A leucine on a loop of the probable phosphatase YcdX, from Eubacteriales, sat at the middle of this site, with several side chains of a 70-residue minibinder gathered around it. Nothing was measured in a lab: the structures were computed, and each effect was judged from the predicted interface.

Target sequence: MRIIADTHCHTIASTHAYSTWMENIHAAREAGLSYLAITDHGPTMPGSPGRWYFKNLKIIPRQVEGVFLLTGVECNVVDFDGTIDYVEDEHKNLDWVIASIHSSTLLTKEAPTVESCTNAWLQIAKDPRVCVIGHCGQPKFKFDYERVIPEFGRGGKLVEINNNSFHVRRDAVINCREIALLCKKHGVRVIVNTDSHFATQVGHAGLALKMLDEIGFPEELVVNSSVERFRQYLKERNIHLED

Starting binder: MTLEEIKEQAIRDAREIVGRDNVSDDAEYEVRIRPYIYKGKPKLAVEVEIVQPGDGDDPIEIVNVLFDVD

A model of the two together, with the target as the first chain:
């Protein structure tokens, strides 16, 4: 199994990533991807791009170097009510919205608990703006997976299997595996992304794919392992790339 | 509150968010204050960078704390 789309990638506009749009596009072509989504951080993340960056993404062509392009944002969860930093004026014309929890973007004075993270994700499962549940295997933000993962499915969300999580923490790897097993059990669709911060990472999700192979994860539930499945998902979202 | 009082309170809040036992007594703090709209209301978002050598591999913690504007 291989990916044909990478839909979680950062550029130099998120100031802890180091590649331009064109460098990421070139890397996507070299990796054999049909689709690329650039999803720089939402405004709560320290060093995120300013509002004009997102408002002007309309100038990006839909295809460059044979790669179809999606414009997006990795929105930050900012509280345990499931509030994300989606700003209508900035983000309404973007194709692709990821919601992720980061320590640096939680704006509450309460420490996370299983119950509070569960409540946040249950609200996000109902948020029609969100398509991808970003890297939710983080040990610090553990939630009731059995309760929430079916709600992600009911809400039409793609649960991200994030390749970068396999580099950063052993406990995140364990949680990602548990989440994938529950997605398999409940028939919840997943998307395999790199969360790339440098162009040479784009399209290289070997660790995430190896884990899915080890658990016998059904390929039909991996939205971005087939051009036809990914194109069908874009139709579900009313995203028209002329592909 | 003055901007200096906001800075001092944000550092205290950041220590509570991270956990007081996780922040060394000789940690250093870098503070940035920016406007932010939270649930339709104007706030000050105070970014606190905590710089400490610790037992882990993360020498820098960054947290945001919200303050009301009057």
């Amino acid at each position: 199994m291989r990916i044909i789309a990478d839909t979680h990638c950062h550029t130099i506009a998120s100031t802890h990533a180091y590649s331009t749009w064109m460098e990421n596009i070139h890397a996507a072509r070299e990796a054999g991807l049909s689709y690329l989504a650039i999803t720089d951080h939402g405004p709560t993340m320290p060093g995120s791009p300013g509002r004009w960056y997102f408002k002007n993404l309309k100038i990006i062509p839909r295809q460059v170097e044979g790669v179809f392009l999606l414009t997006g944002v990795e929105c930050n969860v900012v509280d345990f009510d499931g509030t994300i930093d989606y700003v209508e004026d900035e983000h309404k014309n973007l194709d692709w919205v990821i919601a992720s929890i980061h320590s640096s973007t939680l704006l509450t004075k309460e420490a996370p608990t299983v119950e509070s993270c569960t409540n946040a994700w249950l609200q996000i499962a109902k948020d029609p703006r969100v398509c991808v549940i970003g890297h939710c295997g983080q040990p610090k933000f553990k939630f009731d997976y059995e309760r929430v993962i079916p709600e992600f499915g009911r809400g039409g969300k793609l649960v991200e299997i994030n390749n970068n999580s396999f580099h950063v923490r052993r406990d995140a790897v364990i949680n990602c595996r548990e989440i994938a097993l529950l997605c398999k059990k409940h028939g919840v669709r997943v998307i395999v992304n790199t969360d790339s911060h440098f162009a040479t990472q784009v399209g290289h999700a070997g660790l995430a794919l190896k884990m899915l192979d080890e658990i016998g994860f059904p390929e039909e539930l991996v939205v971005n392992s087939s051009v036809e499945r990914f194109r069908q998902y874009l139709k579900e979202r009313n995203i028209h790339l002329e592909d | 509150m003055t901007l200096e009082e906001i800075k001092e309170q944000a550092i205290r809040d950041a220590r509570e968010i991270v956990g007081r036992d996780n922040v060394s007594d000789d940690a250093e703090y870098e503070v940035r204050i920016r406007p932010y709209i939270y649930k339709g209301k104007p706030k000050l978002a105070v970014e606190v960078e905590i710089v400490q050598p610790g037992d882990g591999d993360d020498p820098i913690e960054i947290v945001n704390v919200l303050f009301d504007v009057d």

That leucine, target L107, was touched by Y36 and Y38 from the binder's first strand and by N64 and L66 from its third. Binder R34, Y36 and E47 met the target loop bearing T44 and P46, while binder K39 formed salt bridges with target D79 and D81. From the binder's first helix, D13 and I17 reached target K109. Each design below was made from, and compared with, the best one up to that point, called the parent sequence.

With Y38R+I62T, the predicted interaction with the target suffered. Binder Y38 had rested against target V78 and L107 while hydrogen bonding to D79, and binder I62, on the third strand, had leaned on target S104. Arginine could in principle pair with an aspartate, but losing the aromatic ring and part of the isoleucine's nonpolar surface may have mattered more. The variant could not be placed reliably, and neither edit could be blamed alone.

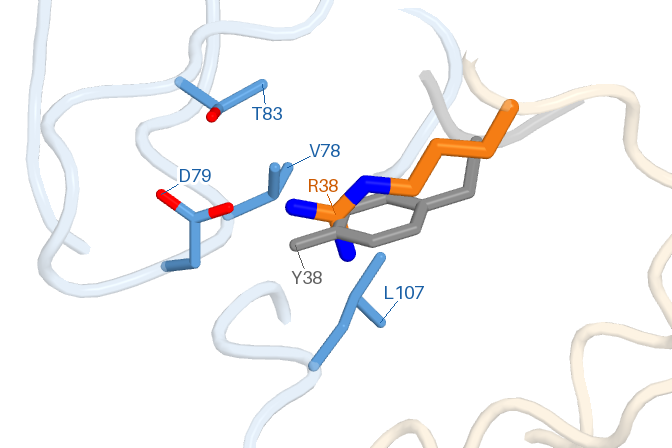
Y38R is overlaid on the parent's pose near target V78, D79, T83 and L107, with the old side chain gray, the new one orange and target residues blue. Dashes in these pictures mark polar contacts in a single prediction; some don't hold up in repeat predictions, and the text doesn't count them.

E47D+V63L, compared with the parent sequence, produced equivalent predicted binding and was not kept. On the binder's second strand, the shorter aspartate still touched target P46, as the glutamate had. Binder position 63, on the third strand, made no lasting target contact as valine or leucine, which probably explained its tolerance.

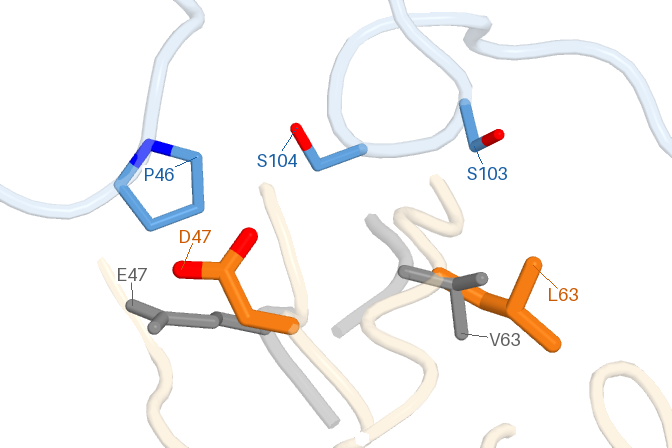
E47D+V63L is shown with target P46, S103 and S104.

Predicted binding under N64Q was greatly improved, and this design became the parent sequence. The binder's asparagine had hydrogen bonded to the backbone of target S104 and touched L107. Glutamine kept both contacts and added a hydrogen bond to the backbone of target T44. Its extra methylene apparently let the amide bridge two separate stretches of the target chain.

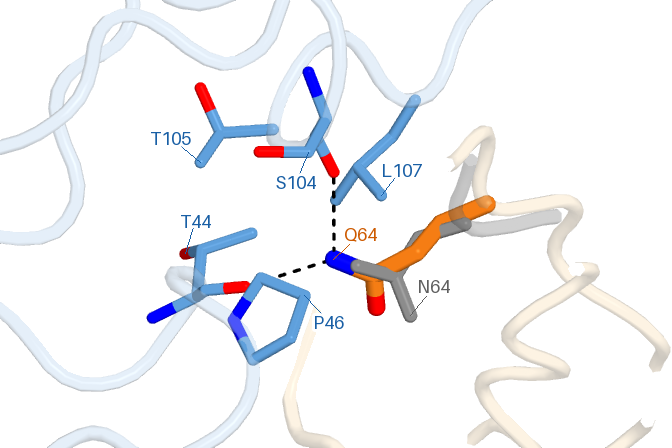
N64Q is shown among target T44, P46, S104, T105 and L107.

The modelled interaction between the target and the Y36W+E47Y variant weakened. Binder Y36 had hydrogen bonded to target T44 and lain against T44 and L107. Tryptophan instead touched target P43, T44 and D85, giving up the hydrogen bond and the leucine. The new binder Y47 stayed on target P46 and bonded to the T44 backbone, but binder R34 lost its own bond to that backbone. The new contacts seemingly did not repay the lost ones.

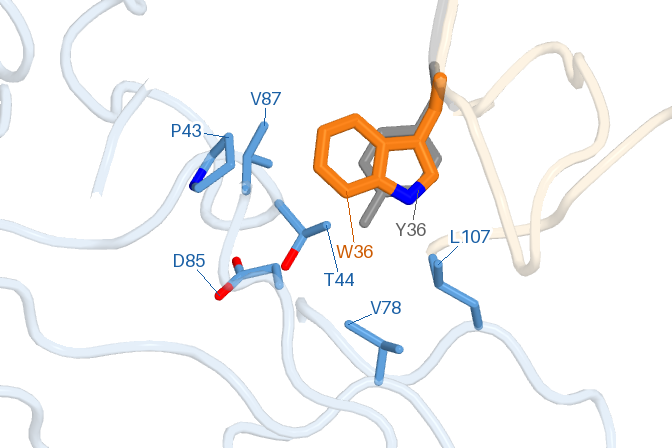
Y36W is shown with target P43, T44, D85 and L107.

D57T+L66P, relative to the parent sequence, gave much looser predicted binding. Binder D57 sat in a loop with no persistent target contact, whereas L66 had packed against target L107. No dependable complex emerged. Proline was the likelier culprit, since it removes a backbone NH and fits poorly within a strand, besides replacing the leucine here.

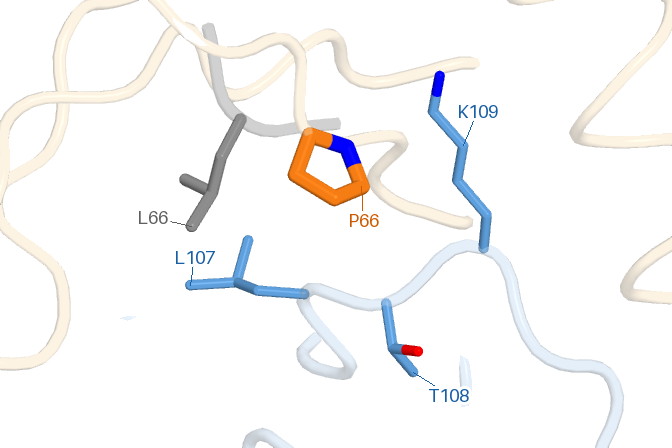
L66P is shown beside target L107, T108 and K109.

Under Y38F+Q64H, computed binding was severely impaired. Phenylalanine lacked the hydroxyl that binder Y38 could offer target D79, and histidine's rigid ring was unlikely to reproduce the bridge from binder Q64 to target T44 and S104. Either loss could have contributed, but the variant's placement was too uncertain to tell.

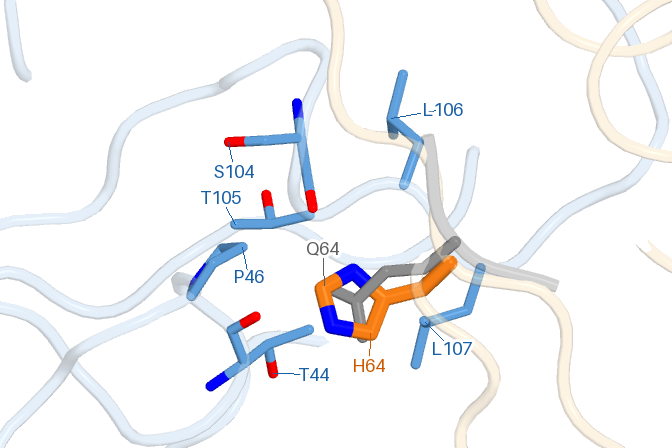
Q64H is shown with target T44, P46, S104 and L107.

The target's predicted interaction with the I17V variant was essentially unaffected. In the binder's first helix, valine touched target K109 just as isoleucine had, so the missing methyl group appeared dispensable. With no clear gain, the parent sequence retained I17.

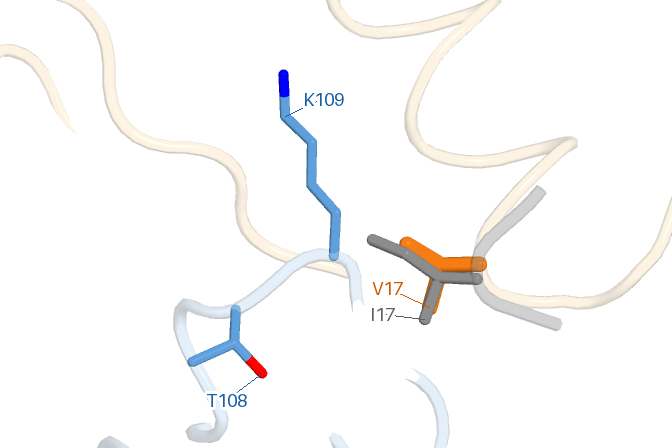
I17V is shown next to target T108 and K109.

D13E+R34S, set against the parent sequence, produced far weaker modelled binding. Binder D13 had lain against target K109 and formed a salt bridge with it, while binder R34 had hydrogen bonded to the backbone of target T44. Glutamate kept the charge but changed the reach, and serine was probably too short to replace arginine. Without a trustworthy bound structure, both remained possible causes.

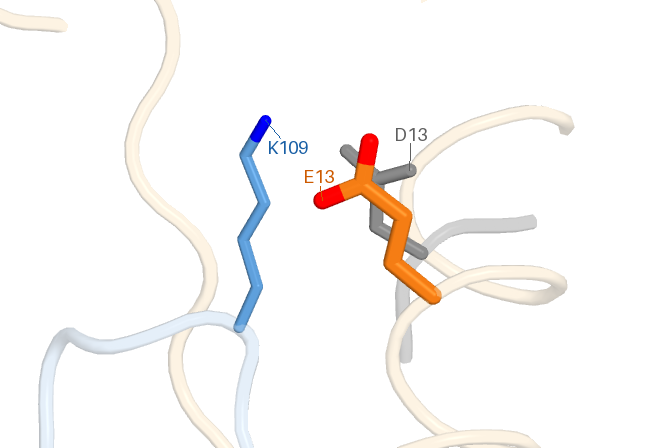
D13E is shown with target K109.

Binding under I17E+L66Y was predicted to fall sharply. Binder I17 and L66 had supplied aliphatic surfaces to target K109 and L107, respectively, and their replacements could not be positioned with confidence. Glutamate near a lysine sounds attractive, but the isoleucine may have served to cover the lysine's hydrocarbon stem. Tyrosine may also have been too bulky for the space beside the target leucine.

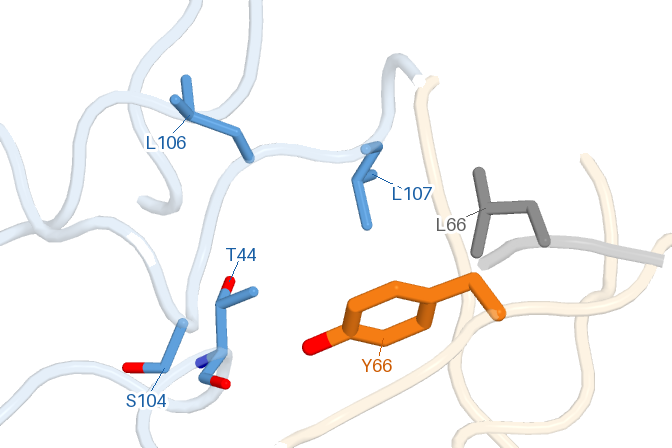
L66Y is shown with target T44, S104, L106 and L107.

With D57R+V65L, the computed interaction benefited, and both edits were carried forward. On the binder's third strand, V65 had only grazed target K109 in the parent, whereas the longer leucine settled against it. Binder loop position 57 still made no stable target contact. Better packing on the lysine was the simplest explanation, although an effect of the charge reversal could not be excluded.

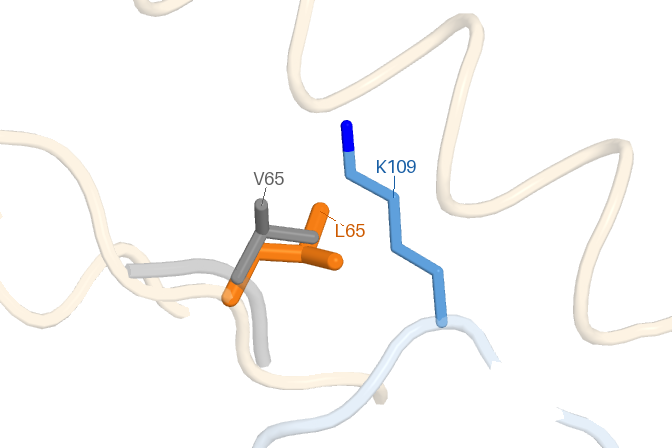
V65L is shown beside target K109.

I17E+Q64W, compared with the new parent sequence, gave much poorer predicted binding. Glutamate again put a charge where binder I17 had met target K109, and tryptophan put a large ring where binder Q64 had linked the backbones of target T44 and S104. Crowding and lost hydrogen bonds were plausible, but there was no reliable arrangement to inspect.

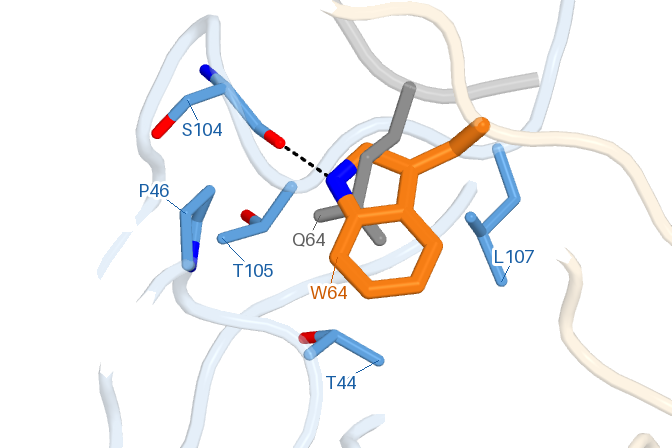
Q64W is shown among target T44, P46, S104, T105 and L107.

Modelled binding under Y36H was strongly impaired. Histidine only brushed target T44 and L107, losing the tyrosine's packing and its hydrogen bond to T44. Binder R34 also lost its bond to the target T44 backbone, as it had in the design containing Y36W. This single edit suggested that tyrosine's particular length and hydroxyl suited the spot and might help hold the neighbouring arginine in place.

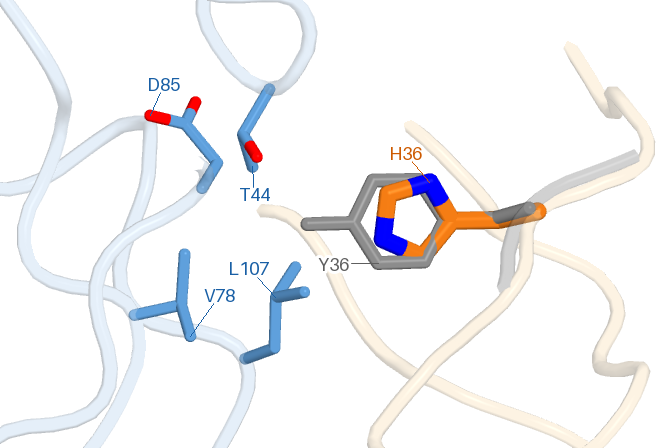
Y36H is shown with target T44, V78, D85 and L107.

The predicted interaction between the target and the Q64S variant suffered badly. Serine still hydrogen bonded to the backbone of target S104, but reached neither T44 nor L107. Asparagine had also bonded to target S104 without bridging to T44, so the two comparisons together pointed to reach as the source of glutamine's advantage.

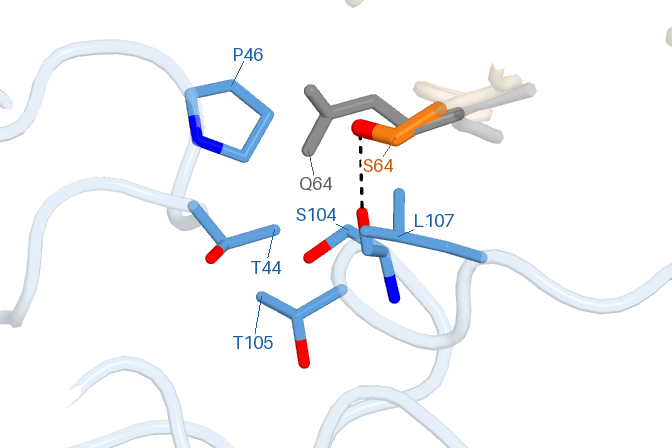
Q64S is shown with target T44, P46, S104, T105 and L107.

D13P+L66P, against the parent sequence, produced far looser computed binding. The edits removed the binder's salt bridge to target K109 and a leucine that had rested on target L107. They also put prolines into a helix and a strand, so the binder's fold may have been disturbed, though no convincing complex was available to show it.

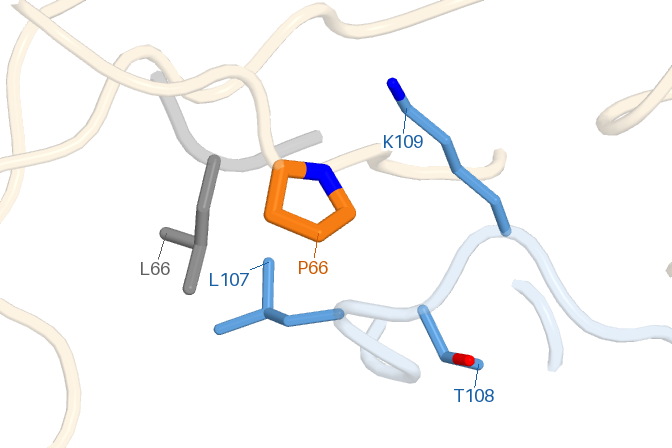
L66P is shown near target L107, T108 and K109.

Under E47R+L65V, binding was expected to weaken. Arginine at binder position 47 still touched target P46, but the return to valine at 65 left only a glancing contact with target K109. Elsewhere, binder R34 lost its bond to the target T44 backbone, and binder I62 lost a contact with target P46. The result fitted a preference for leucine at 65, although the arginine could have unsettled its neighbours too.

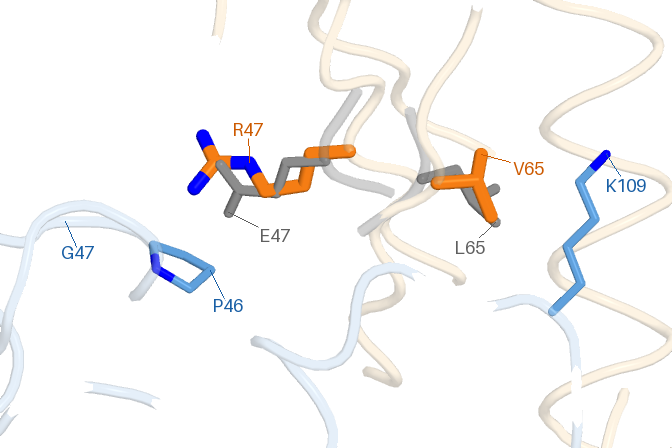
E47R+L65V is shown with target P46, G47 and K109.

The modelled interaction with the A45L+I60L variant strengthened, and both edits entered the parent sequence. On the binder's second strand, A45 had made no consistent target contact, but leucine reached target L107. Binder Q64 also gained a contact with target P46. Binder position 60, on the third strand, had no steady partner on the target before or after, so added nonpolar packing from L45 was the likelier cause, though it was not tested alone.

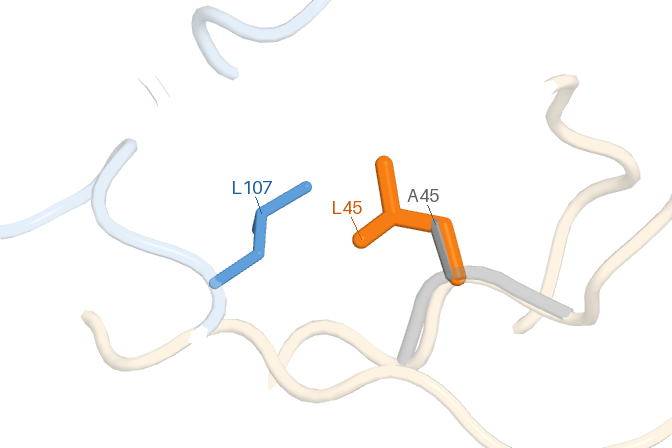
A45L is shown beside target L107.

L65W+L66I, compared with that parent sequence, gave much weaker predicted binding. Tryptophan at binder position 65 left target K109 and merely skimmed L107, while isoleucine at 66 kept little of the leucine's contact with target L107. Binder D13 stopped packing against target K109, and binder R34 lost its bond to the target T44 backbone. Both replacements were hydrophobic, which suggested that size and branching mattered here as well.

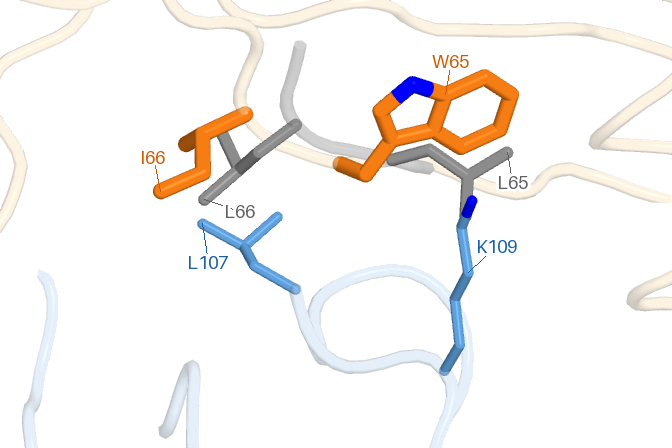
L65W+L66I is shown with target L107 and K109.

The best design overall was A45L+D57R+I60L+N64Q+V65L, which had a confidently modelled interface and was predicted to bind far better than the starting binder.

Final sequence: MTLEEIKEQAIRDAREIVGRDNVSDDAEYEVRIRPYIYKGKPKLLVEVEIVQPGDGRDPLEIVQLLFDVD

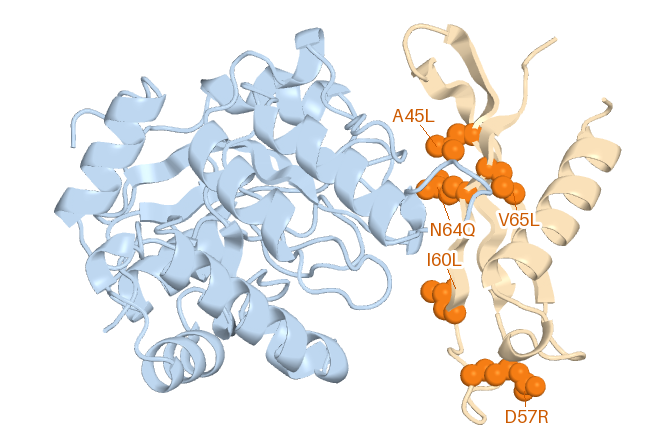
The whole final complex is shown with the target pale blue, the binder pale orange and the side chains that differ from the start as orange spheres.

For this target, the predictions favored accurately placed hydrogen bonds next to aliphatic packing. The clearest preferences were glutamine at binder position 64, spanning the backbones of target T44 and S104, and tyrosine at 36, bonding to target T44 while covering L107. Paired edits gave less direct support for binder leucines at 45 and 66 against target L107 and at 65 against target K109. That lysine was also met by an aspartate at binder position 13 and a branched nonpolar residue at 17, where isoleucine and valine served about equally.

Around that centre, the favored design kept binder R34 on the backbone of target P43 and T44, binder Y38 on target V78 and D79, and binder I62 on target S104. Binder K39, never edited, paired with target D79 and D81, and either acidic residue at binder position 47 was tolerated against target P46. The predictions argued against shortening binder Q64 or exchanging Y36 for another ring. With less certainty about the individual edits, they also disfavored rings at binder positions 64 to 66, a negative charge at 17, and prolines in the helix or strand that faced the target.